Designing a nanobody against an iron-only hydrogenase system regulator

The target is the iron-only hydrogenase system regulator from Bacillota, or possibly one domain of it.

Target sequence: MECNIMVVRIGERLGTSPKAQEVLSRFGCSIRARLGLHEAGDECSDEGVLILQLTGEKAEMKALEAALNKLESVKAKLVTLD

Starting nanobody, numbered sequentially along the chain: DVQLVESGGGLVQPGGSLRLSCAASESISEDEYLAWYRQGPGEQRELVAVIDYDGEAHYADSVKGRFTISRDNAKNMVYLLMSNLRPEDTAVYYCNRLNGTPWGQGTQVTVSS

Predicted starting complex, target first:
């Protein structure tokens, strides 16, 4: 059984977080679980880490990775454990 | 819903090439991904390739390096160029929006000597 996790670093953005949410929504059928992590004590920042457990086809997961990486201040990396 | 119709399938020898076409009934939104899927005998349908509006493509590992997805937005067409075909590529091939419904009839590709 493959375990596919996407680690997403969302940097501070000037009101552009809606684009990241739009991308995640487009790929929502591939996202089995979502875990959001924020730095302690930094409730005013959009900066954070998102962990996505993915399901489905690798090509779709790579498409999600690419779509997220096109966004300013977002870095995404797909990790596969098999 | 946009209707997507597949064509171009056929019988081909191992190592051969084939180009599949997919015609959309109307313009596809710029935020939609288009994809080719395939379903072999007794198997579940699997994603083969996906392409965004700007032409960035992603592939299943089993076909990477051999298949090329492309699109012509002006003609509302999506293509799958299949090269170095193998018997295991035998399947009905479907075109759809990524995670879209409904499915068309597909086009049969058979790779046999």
């Amino acid at each position: 059984m493959e375990c596919n996790i996407m680690v997403v670093r969302i940097g501070e953005r000037l009101g552009t977080s809606p684009k990241a949410q739009e991308v995640l929504s487009r790929f929502g059928c591939s996202i089995r679980a979502r875990l959001g992590l924020h730095e302690a004590g930094d409730e005013c920042s959009d900066e954070g880490v998102l962990i996505l457990q993915l399901t489905g086809e690798k090509a779709e997961m790579k498409a999600l990775e690419a779509a997220l990486n096109k966004l300013e201040s977002v870095k995404a990396k797909l990790v596969t454990l098999d | 819903d946009v209707q997507l119709v597949e064509s171009g399938g056929g019988l081909v020898q191992p190592g051969g090439s084939l180009r599949l076409s997919c015609a959309a009934s109307e313009s596809i939104s710029e935020d939609e991904y288009l994809a080719w899927y395939r379903q072999g005998p007794g198997e579940q349908r699997e994603l083969v390739a996906v392409i965004d509006y700007d032409g960035e493509a992603h592939y299943a590992d089993s076909v990477k390096g051999r298949f090329t997805i492309s699109r012509d937005n002006a003609k509302n067409m999506v293509y799958l160029l299949m090269s170095n075909l193998r018997p295991e590529d035998t399947a009905v091939y479907y075109c759809n929006r990524l995670n879209g419904t409904p499915w068309g009839q597909g086009t049969q590709v058979t790779v046999s000597s």

All structures and binding effects here are predicted rather than measured, and could be mistaken.

The first variant carries Y to R at position 33 and L to K at position 98. In a word, the prediction is worse than for the starting design, our reference. There, the binder's Y33 in CDR1 lies against target R26 and F27, and its L98 in CDR3 against F27 and E60. The variant has no reliable pose, so its contacts are unknown, but R33 could plausibly repel R26.

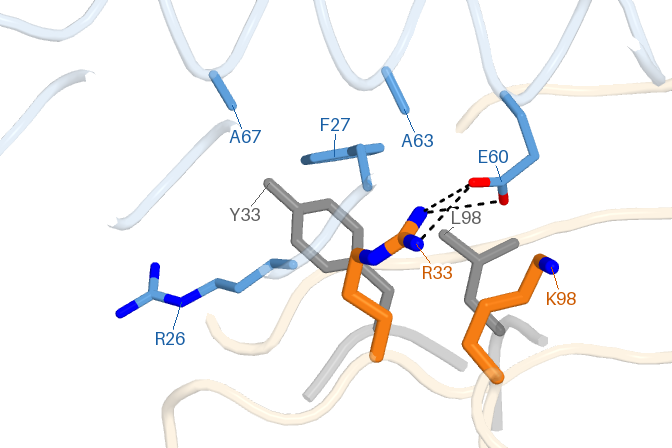
Y to R at position 33 and L to K at position 98 near target R26, F27 and E60, with old side chains gray, new ones orange and target residues blue. In every panel, a dashed line is a polar contact in that particular model; the text goes by what most predictions agree on, which may be fewer bonds.

Next come D to E at position 31, Y to T at position 59 and L to Y at position 98. Judged against the reference, the predicted hold is looser. Binder D31 makes a backbone hydrogen bond with target R26 but sits near the like-charged E22, while binder Y59 in CDR2 only grazes target A59. Glutamate keeps that unfavorable charge, and tyrosine may crowd target F27, though the pose is too uncertain to tell.

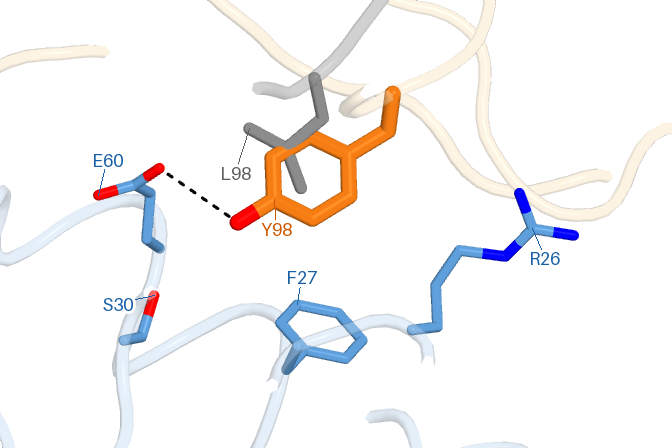
L to Y at position 98, with target R26, F27, S30 and E60.

Carrying D to E at position 31, D to K at position 52 and L to P at position 98, the modelled complex appears less stable than the reference. Binder D52 in CDR2 forms a salt bridge with target K70, which lysine would turn into a repulsion. Proline could also distort CDR3. No dependable placement emerges to test either idea.

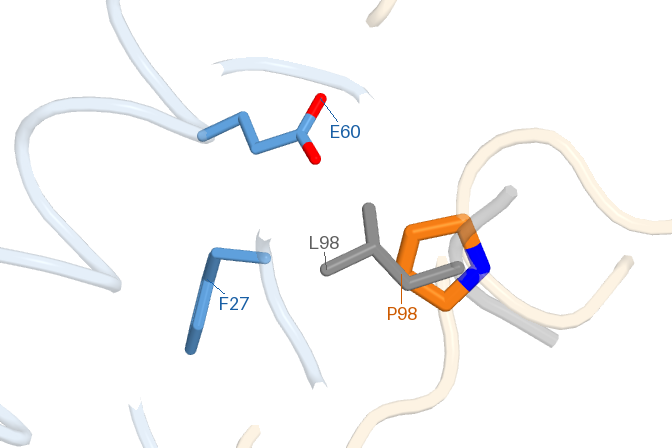
L to P at position 98, overlaid on the reference pose beside target F27 and E60.

For Y to M at position 33, Y to N at position 59 and L to V at position 98, the prediction is impaired binding. The binding geometry is unresolved. Both reference side chains that lie on target F27 stay hydrophobic but shrink, so they may cover its ring less well.

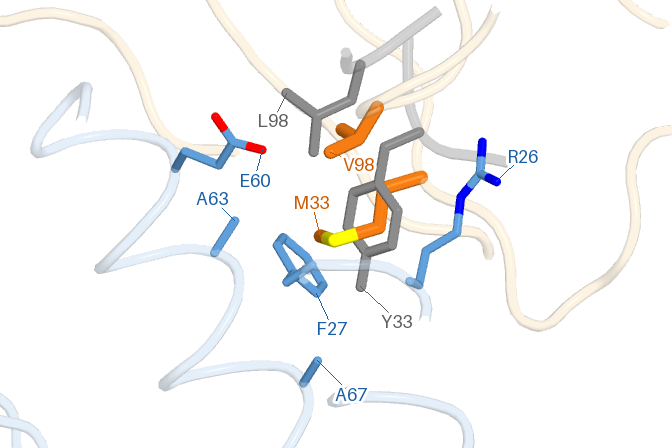
Y to M at position 33 and L to V at position 98, near target R26, F27 and E60.

With Y to W at position 33 and N to D at position 99, the nanobody is expected to bind more loosely, and it cannot be placed with confidence. In the reference, CDR3 residue N99 touches target C29 and hydrogen-bonds to E60. Aspartate would set an acid against that acid, while tryptophan needs more room beside R26 and F27.

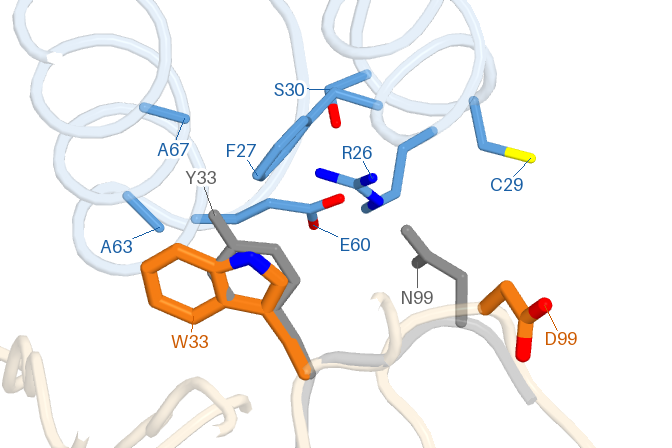
Y to W at position 33 and N to D at position 99, overlaid on the reference pose near target R26, F27, C29 and E60.

Now take H to N at position 58 and L to W at position 98. The computed verdict is worse. Binder H58 in CDR2 rests on the target helix at A59, K62 and A63. Asparagine offers less surface there, and tryptophan may be too bulky by F27, but without a trustworthy pose these remain guesses.

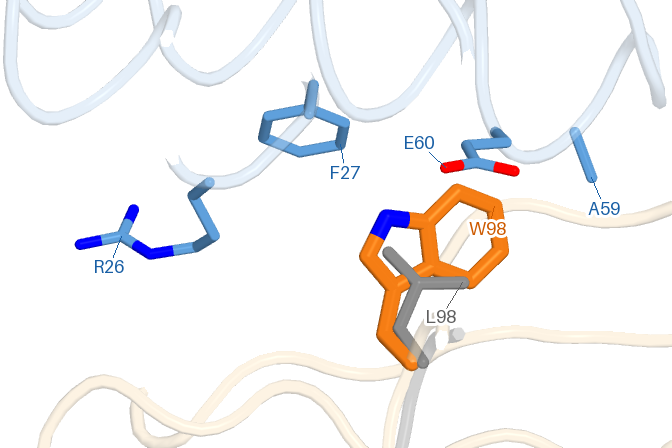
L to W at position 98, overlaid on the reference pose near target F27 and E60.

The variant with D to T at position 31 and L to Y at position 98 has a looser predicted hold than the reference. Threonine removes the charge near target E22, yet the pose is still uncertain. Y98 has now fared poorly with different partners, which casts suspicion on it without isolating it.

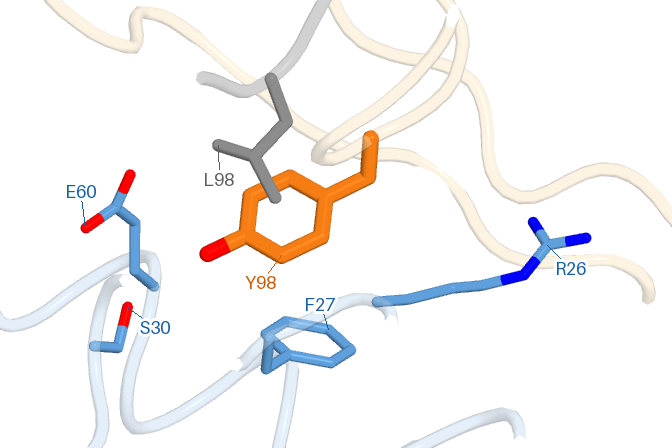
L to Y at position 98, facing target R26, F27, S30 and E60.

Carrying Y to T at position 53 and N to Y at position 99, the modelled complex appears more stable, and this variant becomes the reference. Binder Y99 keeps the asparagine's contact with target C29 and its hydrogen bond to E60, adds packing on F27 and E60, and hydrogen-bonds to S30. A ring with a hydroxyl suits this partly greasy, partly polar patch. Elsewhere, binder D31 leaves E22 and L98 leaves E60. Neither residue at position 53 in CDR2 touches the target steadily, so Y99 is the likelier cause, although the edits are not separated.

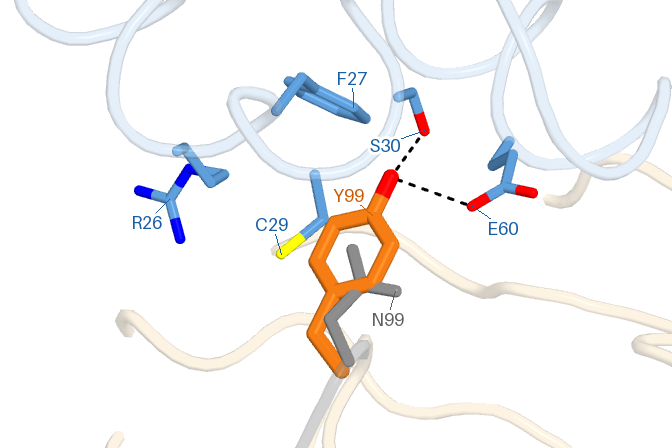
N to Y at position 99, among target R26, F27, C29, S30 and E60.

For Y to E at position 33 and D to Q at position 54, the prediction is greatly improved binding, and both edits are carried forward. Binder E33 still lies against target F27, but now forms a salt bridge with R26, where tyrosine only packed. In CDR2, Q54 trades the aspartate's salt bridge with target K70 for a hydrogen bond to the backbone of A66.

The neighbors rearrange too. Binder D31 gives up its bond with R26 and pairs with K70, D52 leaves K70 to settle on A63 and A66, and framework residue L47 loses target A59. Matching the charge of R26 is an attractive explanation, but the gain belongs to both edits together.

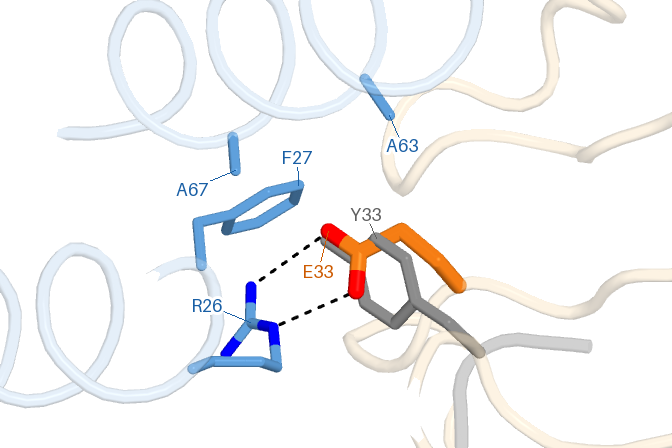
Y to E at position 33, with target R26, F27, A63 and A67.

With T to I at position 53 and L to R at position 98, the nanobody is expected to bind far more loosely than the new reference. By now, binder T53 has a backbone hydrogen bond with target K70, and L98 packs only on F27. No credible pose is found, though a charged arginine seems a poor replacement for leucine against an aromatic ring.

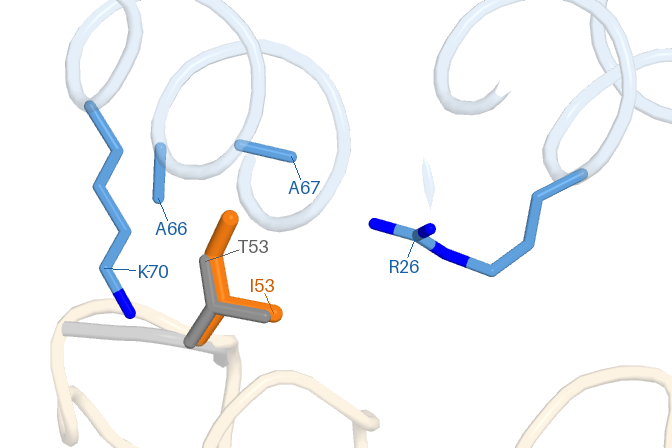
T to I at position 53, overlaid on the reference pose near target A66, A67 and K70.

Consider D to N at position 52 and Y to F at position 99. In short, the prediction is much worse, with no settled binding geometry. Asparagine removes a charge from the binder residue lying on target A63 and A66. Phenylalanine lacks the hydroxyl that presumably lets Y99 hydrogen-bond to target S30 and E60. Either small change could be costly.

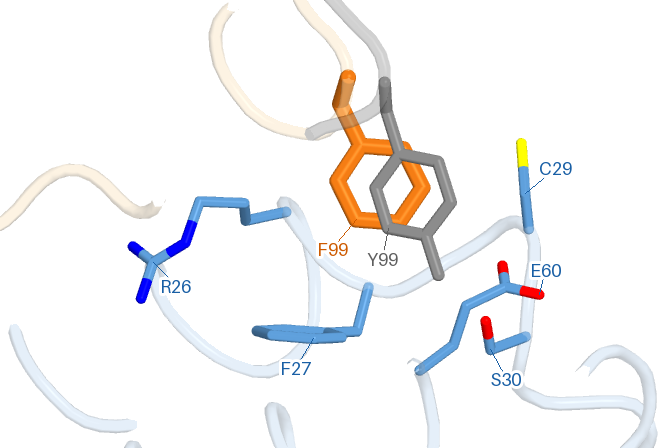
Y to F at position 99, overlaid on the reference pose near target F27, S30 and E60.

With T to L at position 53, H to Y at position 58 and Y to F at position 59, the computed hold is far looser than that of the reference. Larger side chains replace binder T53 by target K70 and H58 on A59 and K62. They may crowd the helix, but the pose is too doubtful to show it.

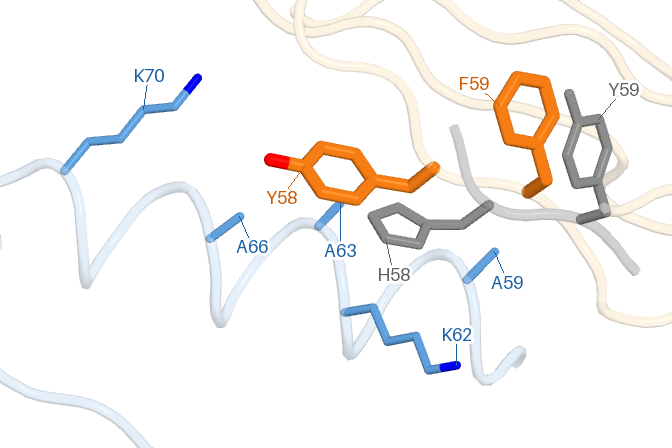
H to Y at position 58 and Y to F at position 59, near target A59, K62 and A63.

Carrying D to R at position 31 and Y to F at position 59, the modelled complex appears much less stable, and its arrangement is uncertain. Arginine puts a positive charge where binder D31 pairs with target K70. Since binder Y59 hardly meets the target, repulsion is the simpler inference.

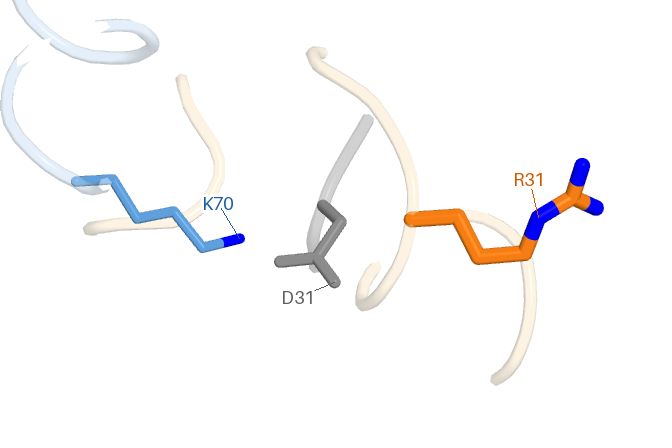
D to R at position 31, with target K70.

For E to Q at position 33, V to K at position 50 and Y to V at position 59, the prediction is severely impaired binding. Glutamine cannot keep the salt bridge with target R26. Binder V50 in CDR2 sits on target A59 and A63, a nonpolar surface that offers lysine no counter-charge. With no reliable placement, we cannot divide the blame.

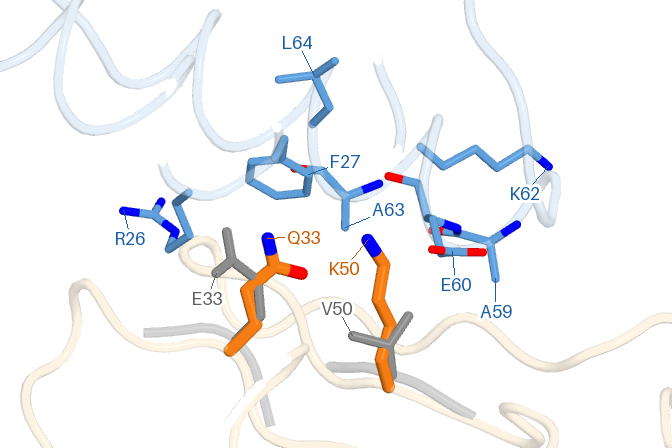
V to K at position 50 and E to Q at position 33, overlaid on the reference pose near target R26, F27, A59 and A63.

With T to I at position 53 and Y to N at position 99, the nanobody is expected to bind more loosely. Binder N99 retains a hydrogen bond to target E60 but loses the tyrosine's packing and its bond to S30. I53 exchanges the backbone bond with K70 for packing on A67 and K70, while binder L47 and L98 regain A59 and E60, respectively. These gains apparently fall short. Since I53 can be accommodated here, R98 looks the likelier problem in their earlier pairing.

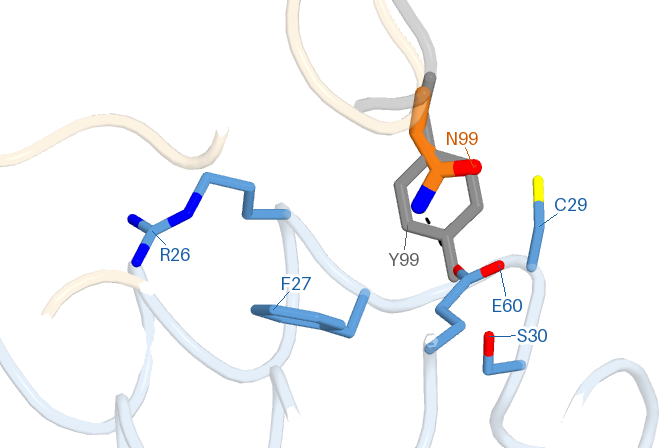
Y to N at position 99, with target F27, S30 and E60.

Next are D to I at position 31, E to D at position 32 and Y to P at position 59. The computed verdict is better, and this variant becomes the reference. In CDR1, E32 has no steady contact, whereas the shorter D32 packs on target R26 and forms a salt bridge with it, joining E33. Binder I31 gives up the salt bridge with K70 and makes no lasting contact, and P59 merely brushes target A59. Binder T53 now packs on A67 and K70, with a different hydrogen bond to K70 replacing the backbone one. The new contacts plausibly outweigh the lost bridge, though no edit is tested alone.

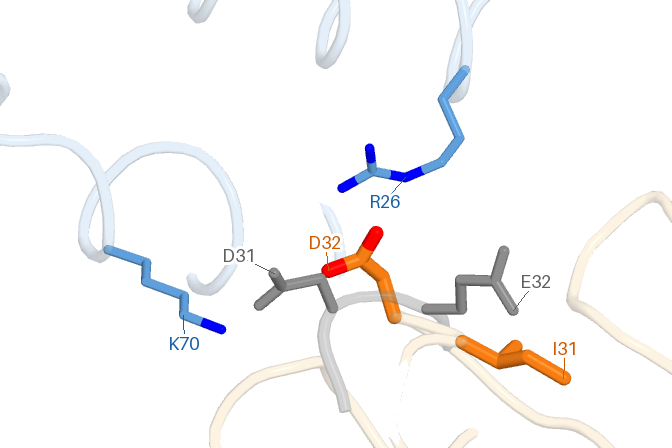
E to D at position 32 and D to I at position 31, with target R26 and K70.

With L to F at position 98 and Y to R at position 99, the predicted hold is far looser than that of the reference. Binder F98 reaches target E60 as well as F27. R99, however, touches only C29, losing the tyrosine's packing on R26, F27 and E60 and its hydrogen bonds, and it forms no salt bridge with E60. Binder H58 gains A63, but V50 loses A59, and T53 loses A67 and its bond to K70. The disturbance evidently spreads into CDR2.

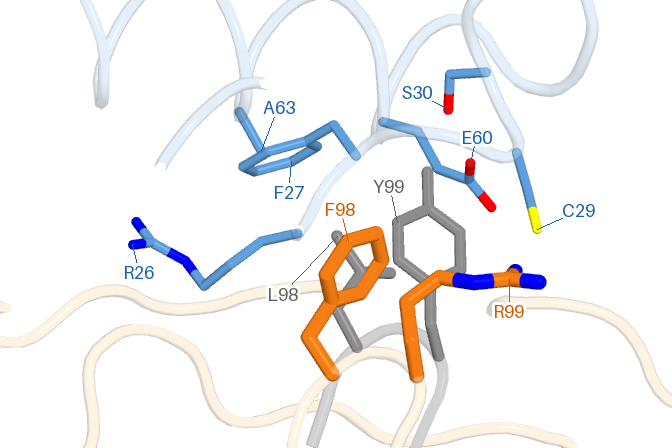
Y to R at position 99 and L to F at position 98, near target R26, F27, C29, S30 and E60.

Carrying D to E at position 32 and Y to H at position 99, the modelled complex appears less stable than the reference. Binder E32 still touches target R26 but has no salt bridge, suggesting that length matters as well as charge. H99 keeps packing and hydrogen bonding with E60 but loses R26, F27, C29 and S30. Binder L98 picks up E60, apparently too little to compensate.

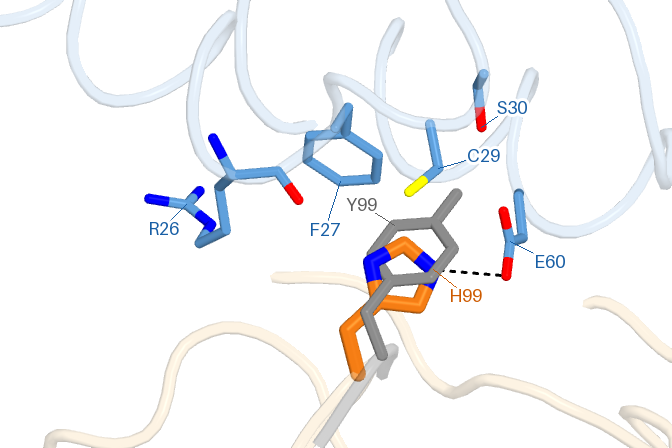
Y to H at position 99, with target R26, F27, C29, S30 and E60.

The best design overall is therefore the reference carrying I31, D32, E33, T53, Q54, P59 and Y99. It has a confidently modelled interface and is predicted to bind far better than the start.

Final sequence: DVQLVESGGGLVQPGGSLRLSCAASESISEIDELAWYRQGPGEQRELVAVIDTQGEAHPADSVKGRFTISRDNAKNMVYLLMSNLRPEDTAVYYCNRLYGTPWGQGTQVTVSS

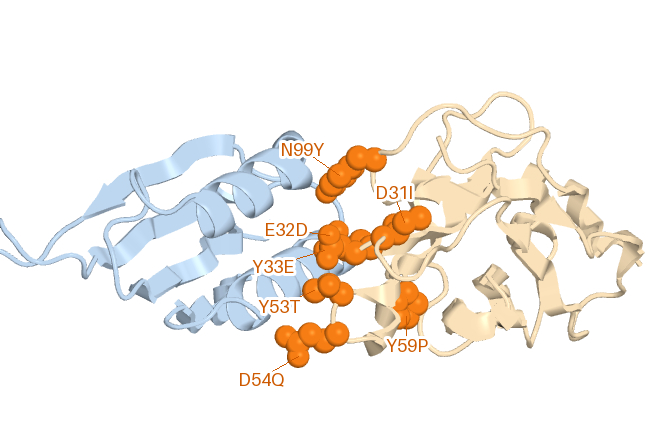
The whole final complex, with the target pale blue, the binder pale orange and side chains that differ from the start as orange spheres.

For this target, the predictions favor acids around R26, with a short aspartate at binder position 32 and glutamate at 33. They favor tyrosine at 99, whose ring and hydroxyl span target R26, F27, C29, S30 and E60, and leucine at 98 against F27. Every variant replacing either of these last two fares worse, though always alongside other edits.

Along the target's A59 to K70 helix, the favored binder side chains are modest in size: V50, D52 and H58 for packing, T53 for packing and a hydrogen bond to K70, and Q54 for a bond to the backbone of A66. Framework L47 covers target E57 and E60, while binder K64 remains near the like-charged target K62, an untested liability. Binder positions 31 and 59 contribute little direct contact in the end. The predictions argue against positive charges facing target R26 or K70, lysine against the helix alanines, and bulky or charged residues at binder position 98.